A tryptophan on a β-strand sat at the heart of the site, between a further stretch of sheet and a tyrosine-bearing helix. It belonged to the target, a DUF6318 domain-containing protein from Micrococcus cohnii. All structures and changes in binding described here came from computation, and none was measured.

Target sequence: MKKNTPEGAEAAVQYWWDTVYYLDETGNSDLMLDASHEDCSYCNRYATVMEEWYSSEKGWREGSRVTVGDSFTSEFEGGTQVGSKIYISEANAWDAEGKPRNDMSDVAYSDESWSFGLVFDSEDHHWKMWVVNREQP

Starting binder, a helical miniprotein of 79 residues: RPPPFSEREKEFFIRLLRRYARRAKRRFGGDSDLYKEARRLLRALEADDDSVTLRDIFEFVQDYQKAFFADSSLSELNQ

This is the structural model for those sequences.
Amino acid sequence: MKKNTPEGAEAAVQYWWDTVYYLDETGNSDLMLDASHEDCSYCNRYATVMEEWYSSEKGWREGSRVTVGDSFTSEFEGGTQVGSKIYISEANAWDAEGKPRNDMSDVAYSDESWSFGLVFDSEDHHWKMWVVNREQP
Amino acid sequence: RPPPFSEREKEFFIRLLRRYARRAKRRFGGDSDLYKEARRLLRALEADDDSVTLRDIFEFVQDYQKAFFADSSLSELNQ
């Protein structure tokens, strides 16, 4: 969402996961990185791994379907935190020889607590993902 | 001024900082800057020190992830 509001930040989390799905399916990180702050360590590593997977290792991966569940927001200087339950589908990955690769796949997750820090970019007029973090049990 | 941490936020970030401090100490040692910062933030959050903000925690999380993600696989990235 392009509105500088907590509701806009929540919608931006779902959009960001949609761009991750596109990256997962294609190896093209342009949409995700456009939706991400340049200092997002999670985003940058995700892009690097996926670009090498497709271009160098010649692998392939299914996209993870992500649904953002119950959410809450809190403000900080320059941004909004979105805490939410996340539901992620299973996604398999295969190397160039068609062999499965567990280090590049996901099992299905349900009811997982995550925290997202987003910053609003006033020049691009949309929220950008800055911090992606998973609460571990 | 940003509002103070809710109890839900405090519980989330105290657990996160305890985990990150433990892992930073194990991998980089108890004298590492990463461990010390995790401990500083954790102590401040437990004491309701209002000088520590959510932005401070997120800046630390970026530093932590930069250190731990340098060679992570995709599956490890979601740890």
């Amino acid at each position: 969402m392009k509105k500088n509001t907590p509701e806009g930040a929540e919608a931006a989390v779902q959009y960001w996961w949609d761009t991750v799905y596109y990256l997962d399916e294609t190896g093209n990180s342009d949409l995700m990185l456009d939706a991400s702050h340049e200092d997002c360590s999670y985003c940058n590593r995700y892009a690097t791994v996926m670009e090498e997977w497709y271009s160098s290792e010649k692998g392939w991966r299914e996209g993870s379907r992500v649904t953002v569940g119950d959410s809450f927001t809190s403000e900080f200087e320059g941004g909004t935190q979105v805490g939410s339950k996340i539901y992620i589908s299973e996604a398999n990955a295969w190397d160039a020889e068609g062999k499965p690769r567990n280090d590049m796949s996901d099992v299905a997750y349900s009811d997982e607590s995550w925290s997202f820090g987003l910053v609003f970019d006033s020049e691009d007029h949309h929220w950008k993902m800055w911090v992606v973090n998973r609460e571990q049990p | 001024r940003p509002p103070p941490f809710s109890e839900r936020e405090k519980e989330f970030f105290i657990r996160l900082l305890r985990r990150y401090a433990r892992r930073a100490k194990r991998r980089f040692g108890g004298d590492s800057d990463l461990y010390k910062e995790a401990r500083r933030l954790l102590r401040a959050l437990e004491a309701d020190d209002d000088s520590v903000t959510l932005r401070d925690i997120f800046e630390f999380v970026q530093d932590y992830q930069k250190a731990f993600f340098a060679d992570s696989s995709l599956s490890e990235l979601n740890q």

The binder's first and third helices lay against the target's strands, including that tryptophan, Trp130, while its fourth met the target's helix and nearby loops. Each variant was made from, and compared with, the best design so far, called the incumbent. Substitutions were always in the binder.

## Variant 1: Y20L+S73H

Tyr20, in the first helix, only grazed the target's Asn133, and Ser73, in the loop before the fourth helix, rested against the target's Asp103. With Y20L+S73H, predicted binding was greatly reduced, and the variant could not be placed reliably. Histidine may have crowded the target's loop, but the loss of the tyrosine could equally have mattered.

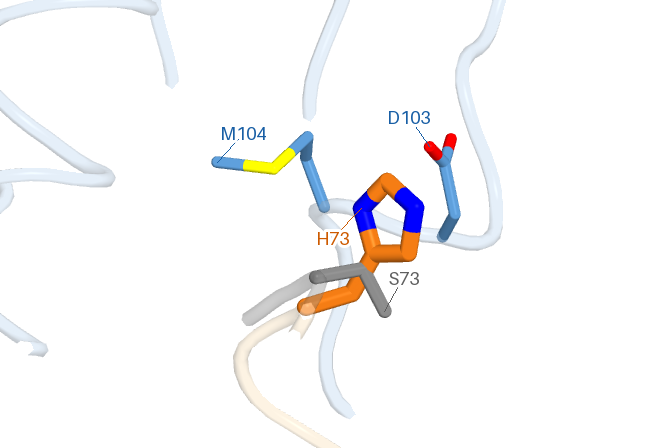
S73H beside the target's Asp103 and Met104, with the old side chain gray, the new one orange and target residues blue. The close-ups each come from a single predicted structure, whose polar contacts are dashed; the text counts only contacts that most of the models share.

## Variant 2: L74N

Leu74, in the fourth helix, sat among the target's Tyr46, Met50, Arg61 and Met104 and made a backbone hydrogen bond with its Asp103. L74N made the modelled interaction much weaker, leaving no dependable binding mode. Asparagine is close to leucine in size, so the likely cause was a polar amide entering a largely nonpolar pocket.

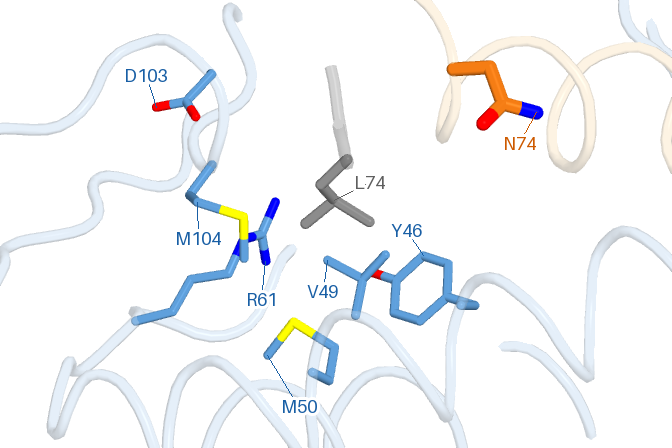
L74N overlaid on the incumbent's pose, among the target's Tyr46, Val49, Met50, Arg61 and Met104.

## Variant 3: R8E+K66G

Arg8, in the first helix, lay on the target's Phe72, while Lys66, in the third, brushed its Ser41. Computed binding went down sharply with R8E+K66G, and the complex became uncertain. An acid may have suited this generally acidic target poorly, or glycine may have loosened the helix.

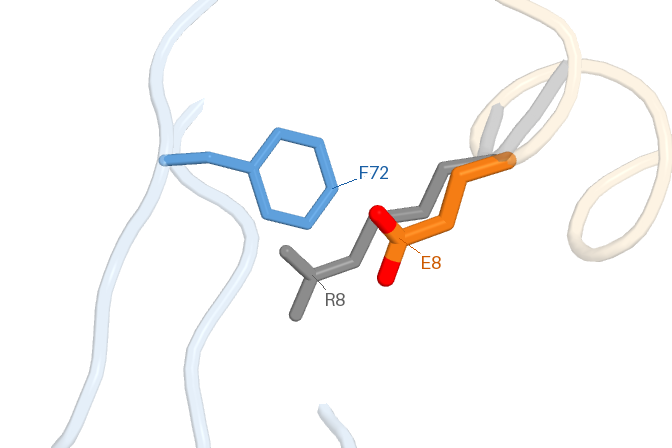
R8E overlaid on the incumbent's pose, next to the target's Phe72.

## Variant 4: R26A+S72A

Arg26, in the first helix, had no lasting target contact, and the loop residue Ser72 hydrogen-bonded to the target's Arg45 through its own backbone. R26A+S72A was more likely to bind, by the model, and became the incumbent.

Ala72 kept the bond, which needed no side chain, and Ala26 stayed clear of the target. The binder's Arg19, Gln62 and Gln65 gained hydrogen bonds, while its residues 73 to 75 lost some contact with the target's Asp103. Contacts at the substituted positions did not explain the gain.

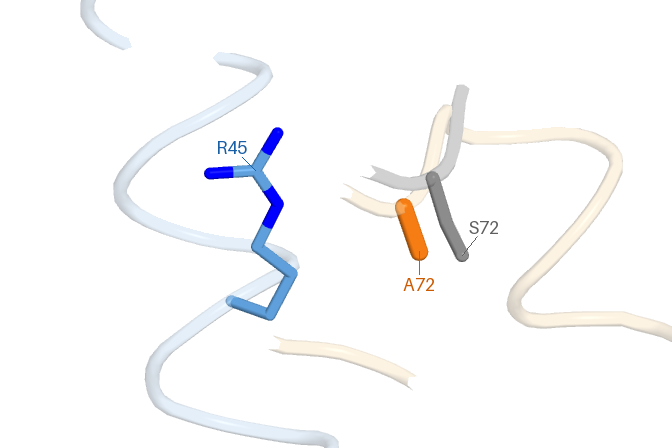
S72A beside the target's Arg45.

## Variant 5: L16K+L77H

Leu16, in the first helix, leaned on the target's Asn133, and Leu77, in the fourth, on its Tyr42, Arg45 and Tyr46. After L16K+L77H, the modelled interaction got far weaker and no trustworthy complex emerged. Both substitutions put polar groups where leucine had supplied nonpolar packing, so either could have been responsible.

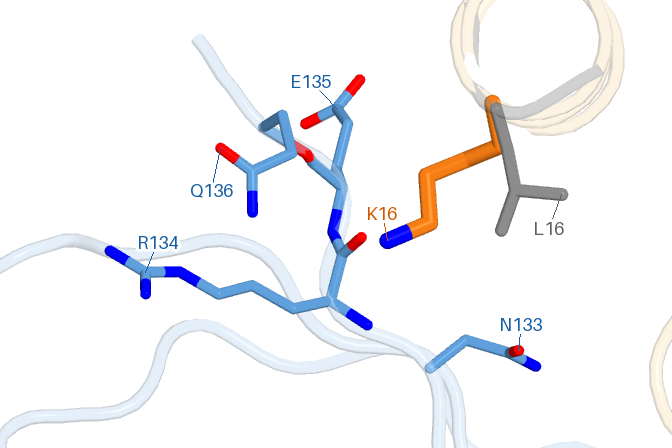
L16K overlaid on the incumbent's pose, near the target's Asn133, Arg134, Glu135 and Gln136.

## Variant 6: F58V+F69G

In the third helix, Phe58 filled a patch formed by the target's Phe76, Gln81, Gly117, Trp130 and Val131, and Phe69 covered its Ser41, Tyr42 and Arg45. F58V+F69G was much less likely to bind, by the model, and had no settled position on the target. Removing both rings probably sacrificed too much packing, and both replacements also form helices less readily.

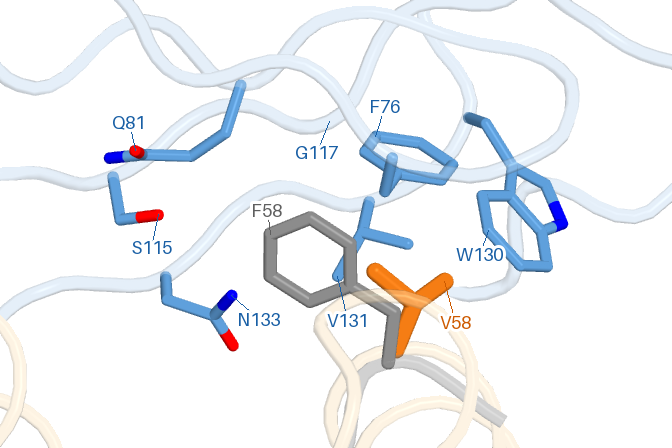
F58V overlaid on the incumbent's pose, facing the target's Phe76, Gly117, Trp130 and Val131.

## Variant 7: R15Q+L77Y

Arg15, in the first helix, formed a salt bridge with the target's Glu135, and Leu77 lay against the target's helix. R15Q+L77Y brought a large drop in computed binding. Gln15 hardly reached Glu135, and Tyr77 met the target's Arg45 and Tyr46 but not its Tyr42. The lost charge pair and an ill-fitting ring were both plausible causes.

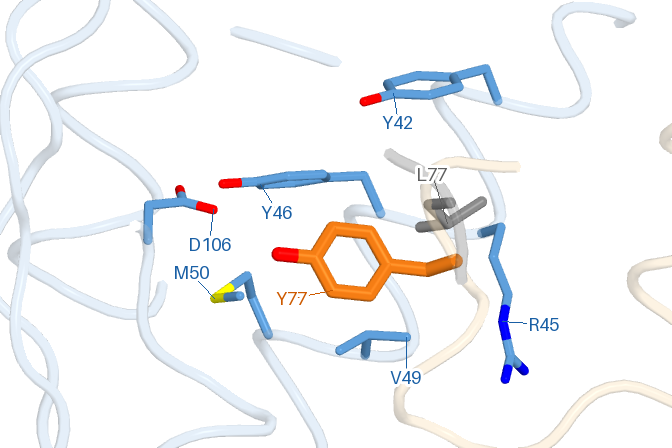
L77Y against the target's Tyr42, Arg45 and Tyr46.

## Variant 8: F13Y+Q62N

Phe13, in the first helix, just skimmed the target's Ser115. Gln62, in the third, hydrogen-bonded to the backbone of the target's Asp39, Ser41 and Trp130 and to the Ser41 side chain, and lay against Trp130 and Val131. Predicted binding was improved by F13Y+Q62N, and both substitutions were carried forward.

Tyr13 hydrogen-bonded to the target's Gln81 and Ser115 and nestled against the former. The shorter Asn62 gave up its packing but still reached the same stretches of target backbone. The added hydroxyl offered a natural explanation, although neither substitution was tested alone.

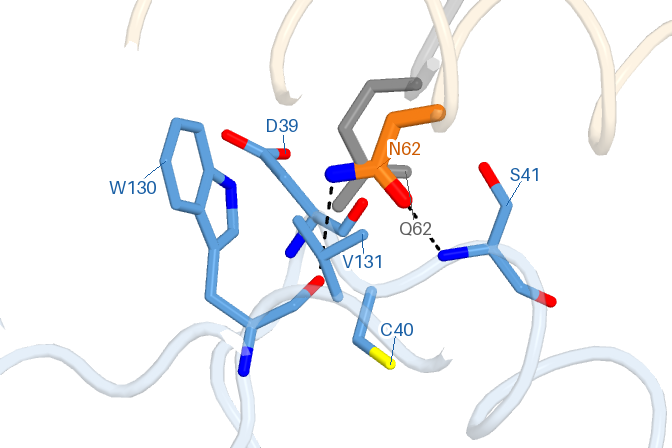
Q62N among the target's Asp39, Cys40, Ser41, Trp130 and Val131.

## Variant 9: L77I

Leu77 still rested on the target's Tyr42, Arg45 and Tyr46. With L77I alone, computed binding went up, giving a new incumbent. Ile77 touched Tyr42 and Arg45 and found no new partner, so the contacts did not account for the gain. Its differently branched, equally nonpolar side chain may have fitted the helical surface better.

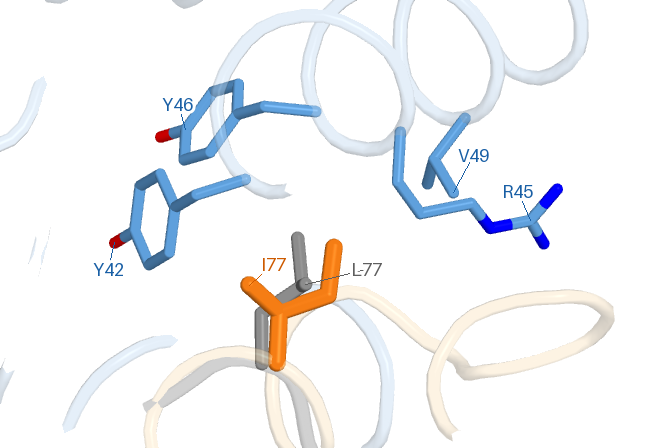
L77I against the target's Tyr42, Arg45, Tyr46 and Val49.

## Variant 10: F12I+Q65Y

Phe12, in the first helix, spread across the target's Ser113, Trp114, Ser115, Asn133 and Glu135. Gln65, in the third, hydrogen-bonded to the backbone of the target's Val132. The modelled interaction got much weaker with F12I+Q65Y.

Ile12 reached only Glu135, and Tyr65 traded the backbone bond for contacts with the target's Tyr42 and Asn133. The binder's Arg15, Leu16 and Arg19 also lost interactions, suggesting that the first helix had become less well seated.

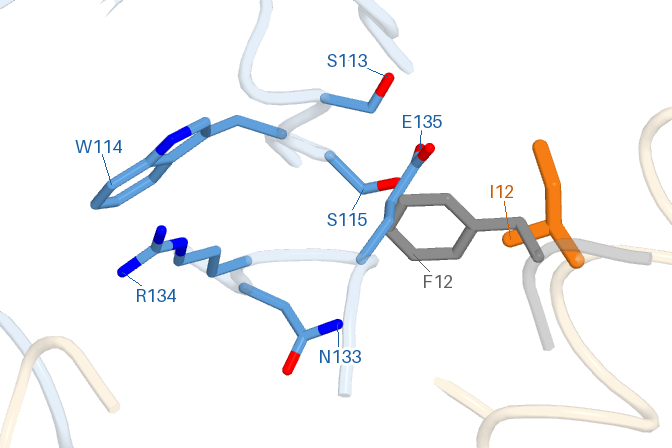
F12I over the target's Ser113, Trp114, Ser115, Asn133 and Glu135.

## Variant 11: Q65N+S75L

Gln65 bonded to the target's Val132 backbone, and Ser75, in the fourth helix, held the target's Asp103 through backbone and side-chain hydrogen bonds. Q65N+S75L greatly reduced predicted binding. Asn65 appeared too short to keep its bond, and Leu75 touched Asp103 without hydrogen-bonding to it. Either loss could have contributed.

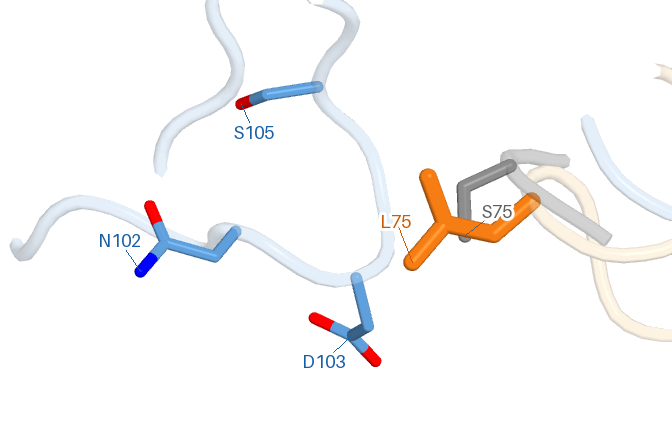
S75L beside the target's Asn102, Asp103 and Ser105.

## Variant 12: V61S+F69L

Val61, in the third helix, touched the target's Val131. Phe69 lay on the target's Tyr42 and Arg45, its backbone hydrogen-bonding to the latter. V61S+F69L made the modelled interaction stronger and replaced the incumbent.

Ser61 hydrogen-bonded to the target's Asn133, as did the binder's Tyr20, while Leu69 kept both the packing and the bond with Arg45. Better pairing of the Asn133 amide may have helped, though the two substitutions were not separated. A ring was evidently dispensable at position 69.

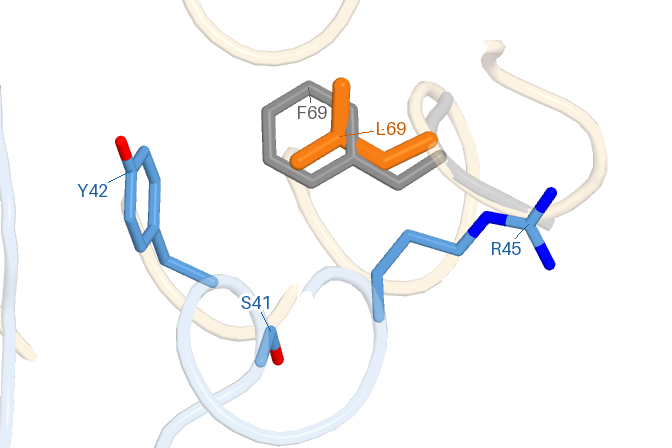
F69L near the target's Ser41, Tyr42 and Arg45.

## Variant 13: F58R+N78S

Phe58 occupied the patch by the target's Trp130. Asn78, in the fourth helix, hydrogen-bonded to the target's Tyr42, lay against Tyr42 and Trp114, and bonded to Arg134 through its own backbone. Computed binding fell steeply for F58R+N78S, which could not be positioned with any certainty. A charge in the mostly nonpolar patch was probably costly, and serine may have been too short to replace asparagine.

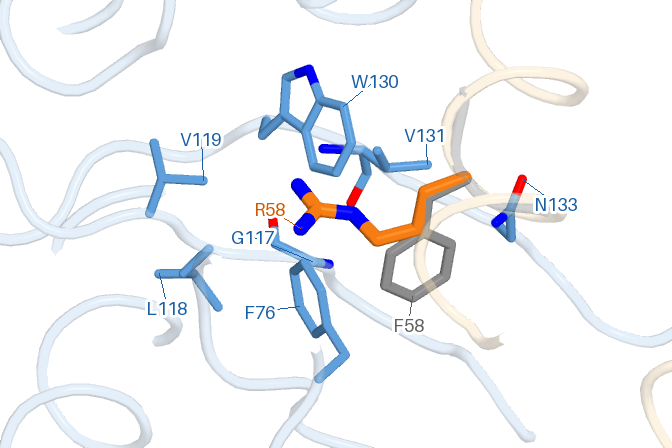
F58R overlaid on the incumbent's pose, by the target's Phe76, Gly117, Trp130 and Val131.

## Variant 14: R19S+D63E

Arg19, in the first helix, hydrogen-bonded to the backbone of the target's Arg134 and Glu135 and touched its Pro137. Asp63, in the third, had no consistent partner. Predicted binding was essentially unchanged by R19S+D63E, so the incumbent was retained.

Glu63 likewise stayed free. Ser19 hydrogen-bonded to the target's Gln136, as did the binder's Arg15 and Arg23, suggesting that the target's tail could accept alternative polar partners.

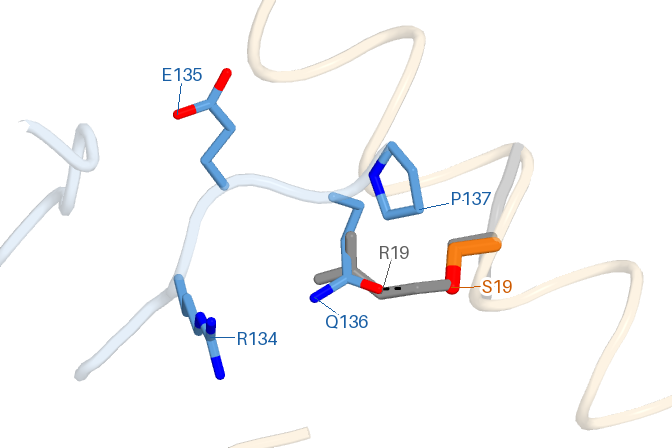
R19S beside the target's Arg134, Glu135, Gln136 and Pro137.

## Variant 15: F58H+N62Q

Phe58 sat in its patch, and a helical turn away Asn62 bonded to the backbone of the target's Asp39, Ser41 and Trp130. By the model, F58H+N62Q was far less likely to bind.

His58 kept contact with the target's Phe76, Trp130 and Val131 but lost Gln81 and Gly117, while Gln62 retained the bonds to the backbone. Because earlier incumbents had carried Gln62, the more polar ring was the likelier cause, although this was not isolated.

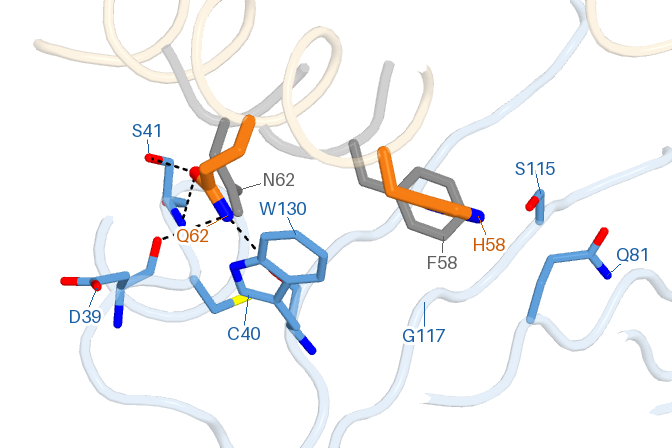
F58H+N62Q near the target's Asp39, Ser41, Gln81, Gly117 and Trp130.

## Variant 16: Y13K+F58D

Tyr13 hydrogen-bonded to the target's Gln81 and Ser115, and Phe58 covered the adjoining patch. Y13K+F58D left the modelled interaction far weaker, without a credible arrangement of the two chains. Burying a carboxylate beside the target's Phe76 and Trp130 was probably unfavorable, and lysine may have been unable to stand in for the tyrosine.

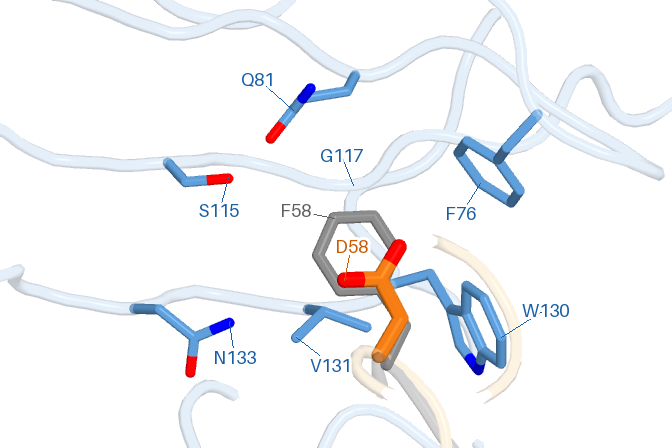
F58D overlaid on the incumbent's pose, facing the target's Phe76, Gln81, Trp130 and Val131.

## Variant 17: F58L+D71E

Phe58 contacted the target's Phe76, Gln81, Gly117, Trp130 and Val131, while the loop residue Asp71 lightly touched its Arg45. Computed binding stayed about level with F58L+D71E, and the incumbent was kept.

Leu58 covered less of the patch but still met Phe76 and Trp130, and Glu71 remained peripheral. Nonpolar bulk sufficient to reach those target rings therefore seemed more important than aromaticity.

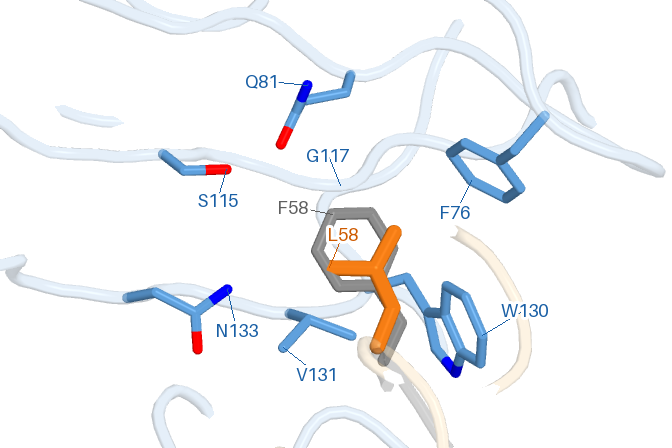
F58L against the target's Phe76 and Trp130, with Gln81, Gly117 and Val131 nearby.

## Final design

The best design was variant 12, carrying F13Y+R26A+V61S+Q62N+F69L+S72A+L77I. It was much more likely to bind than the starting design, by the model, and its interface was predicted with confidence.

Final sequence: RPPPFSEREKEFYIRLLRRYARRAKARFGGDSDLYKEARRLLRALEADDDSVTLRDIFEFSNDYQKAFLADASLSEINQ

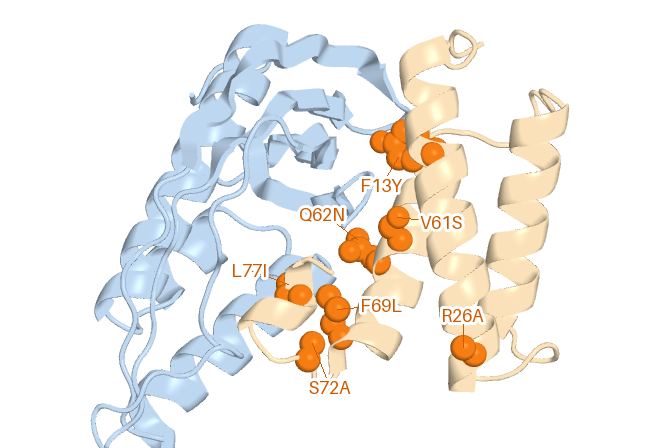
The final complex, with the target pale blue, the binder pale orange and side chains that differ from the start as orange spheres.

## What the predictions favored

The predictions favored nonpolar anchors at binder position 74, where leucine filled the pocket by the target's Tyr46, Met50 and Met104, and at position 58, where phenylalanine or leucine met the target's Phe76 and Trp130. Isoleucine was preferred to leucine at 77, leucine sufficed at 69, and the best design kept Phe12 across the target's strands. Only the substitutions at 74 and 77 were tested singly, so the other preferences were less certain.

Around these anchors, the predictions favored polar groups of suitable reach. The binder's Tyr13 paired with the target's Gln81 and Ser115, Ser61 with Asn133, Arg15 with Glu135 and Ser75 with Asp103, while Asn62 and Gln65 bonded to target backbone. Binder positions 19, 26, 63, 71 and 72 appeared tolerant of the changes tried.

The features to avoid were those that accompanied large predicted losses: a polar residue at 74, a small, polar or charged residue at 58, histidine or tyrosine at 77, glycine within the third helix, and replacements that broke the binder's bonds to the target's Asp103, Val132 or Glu135.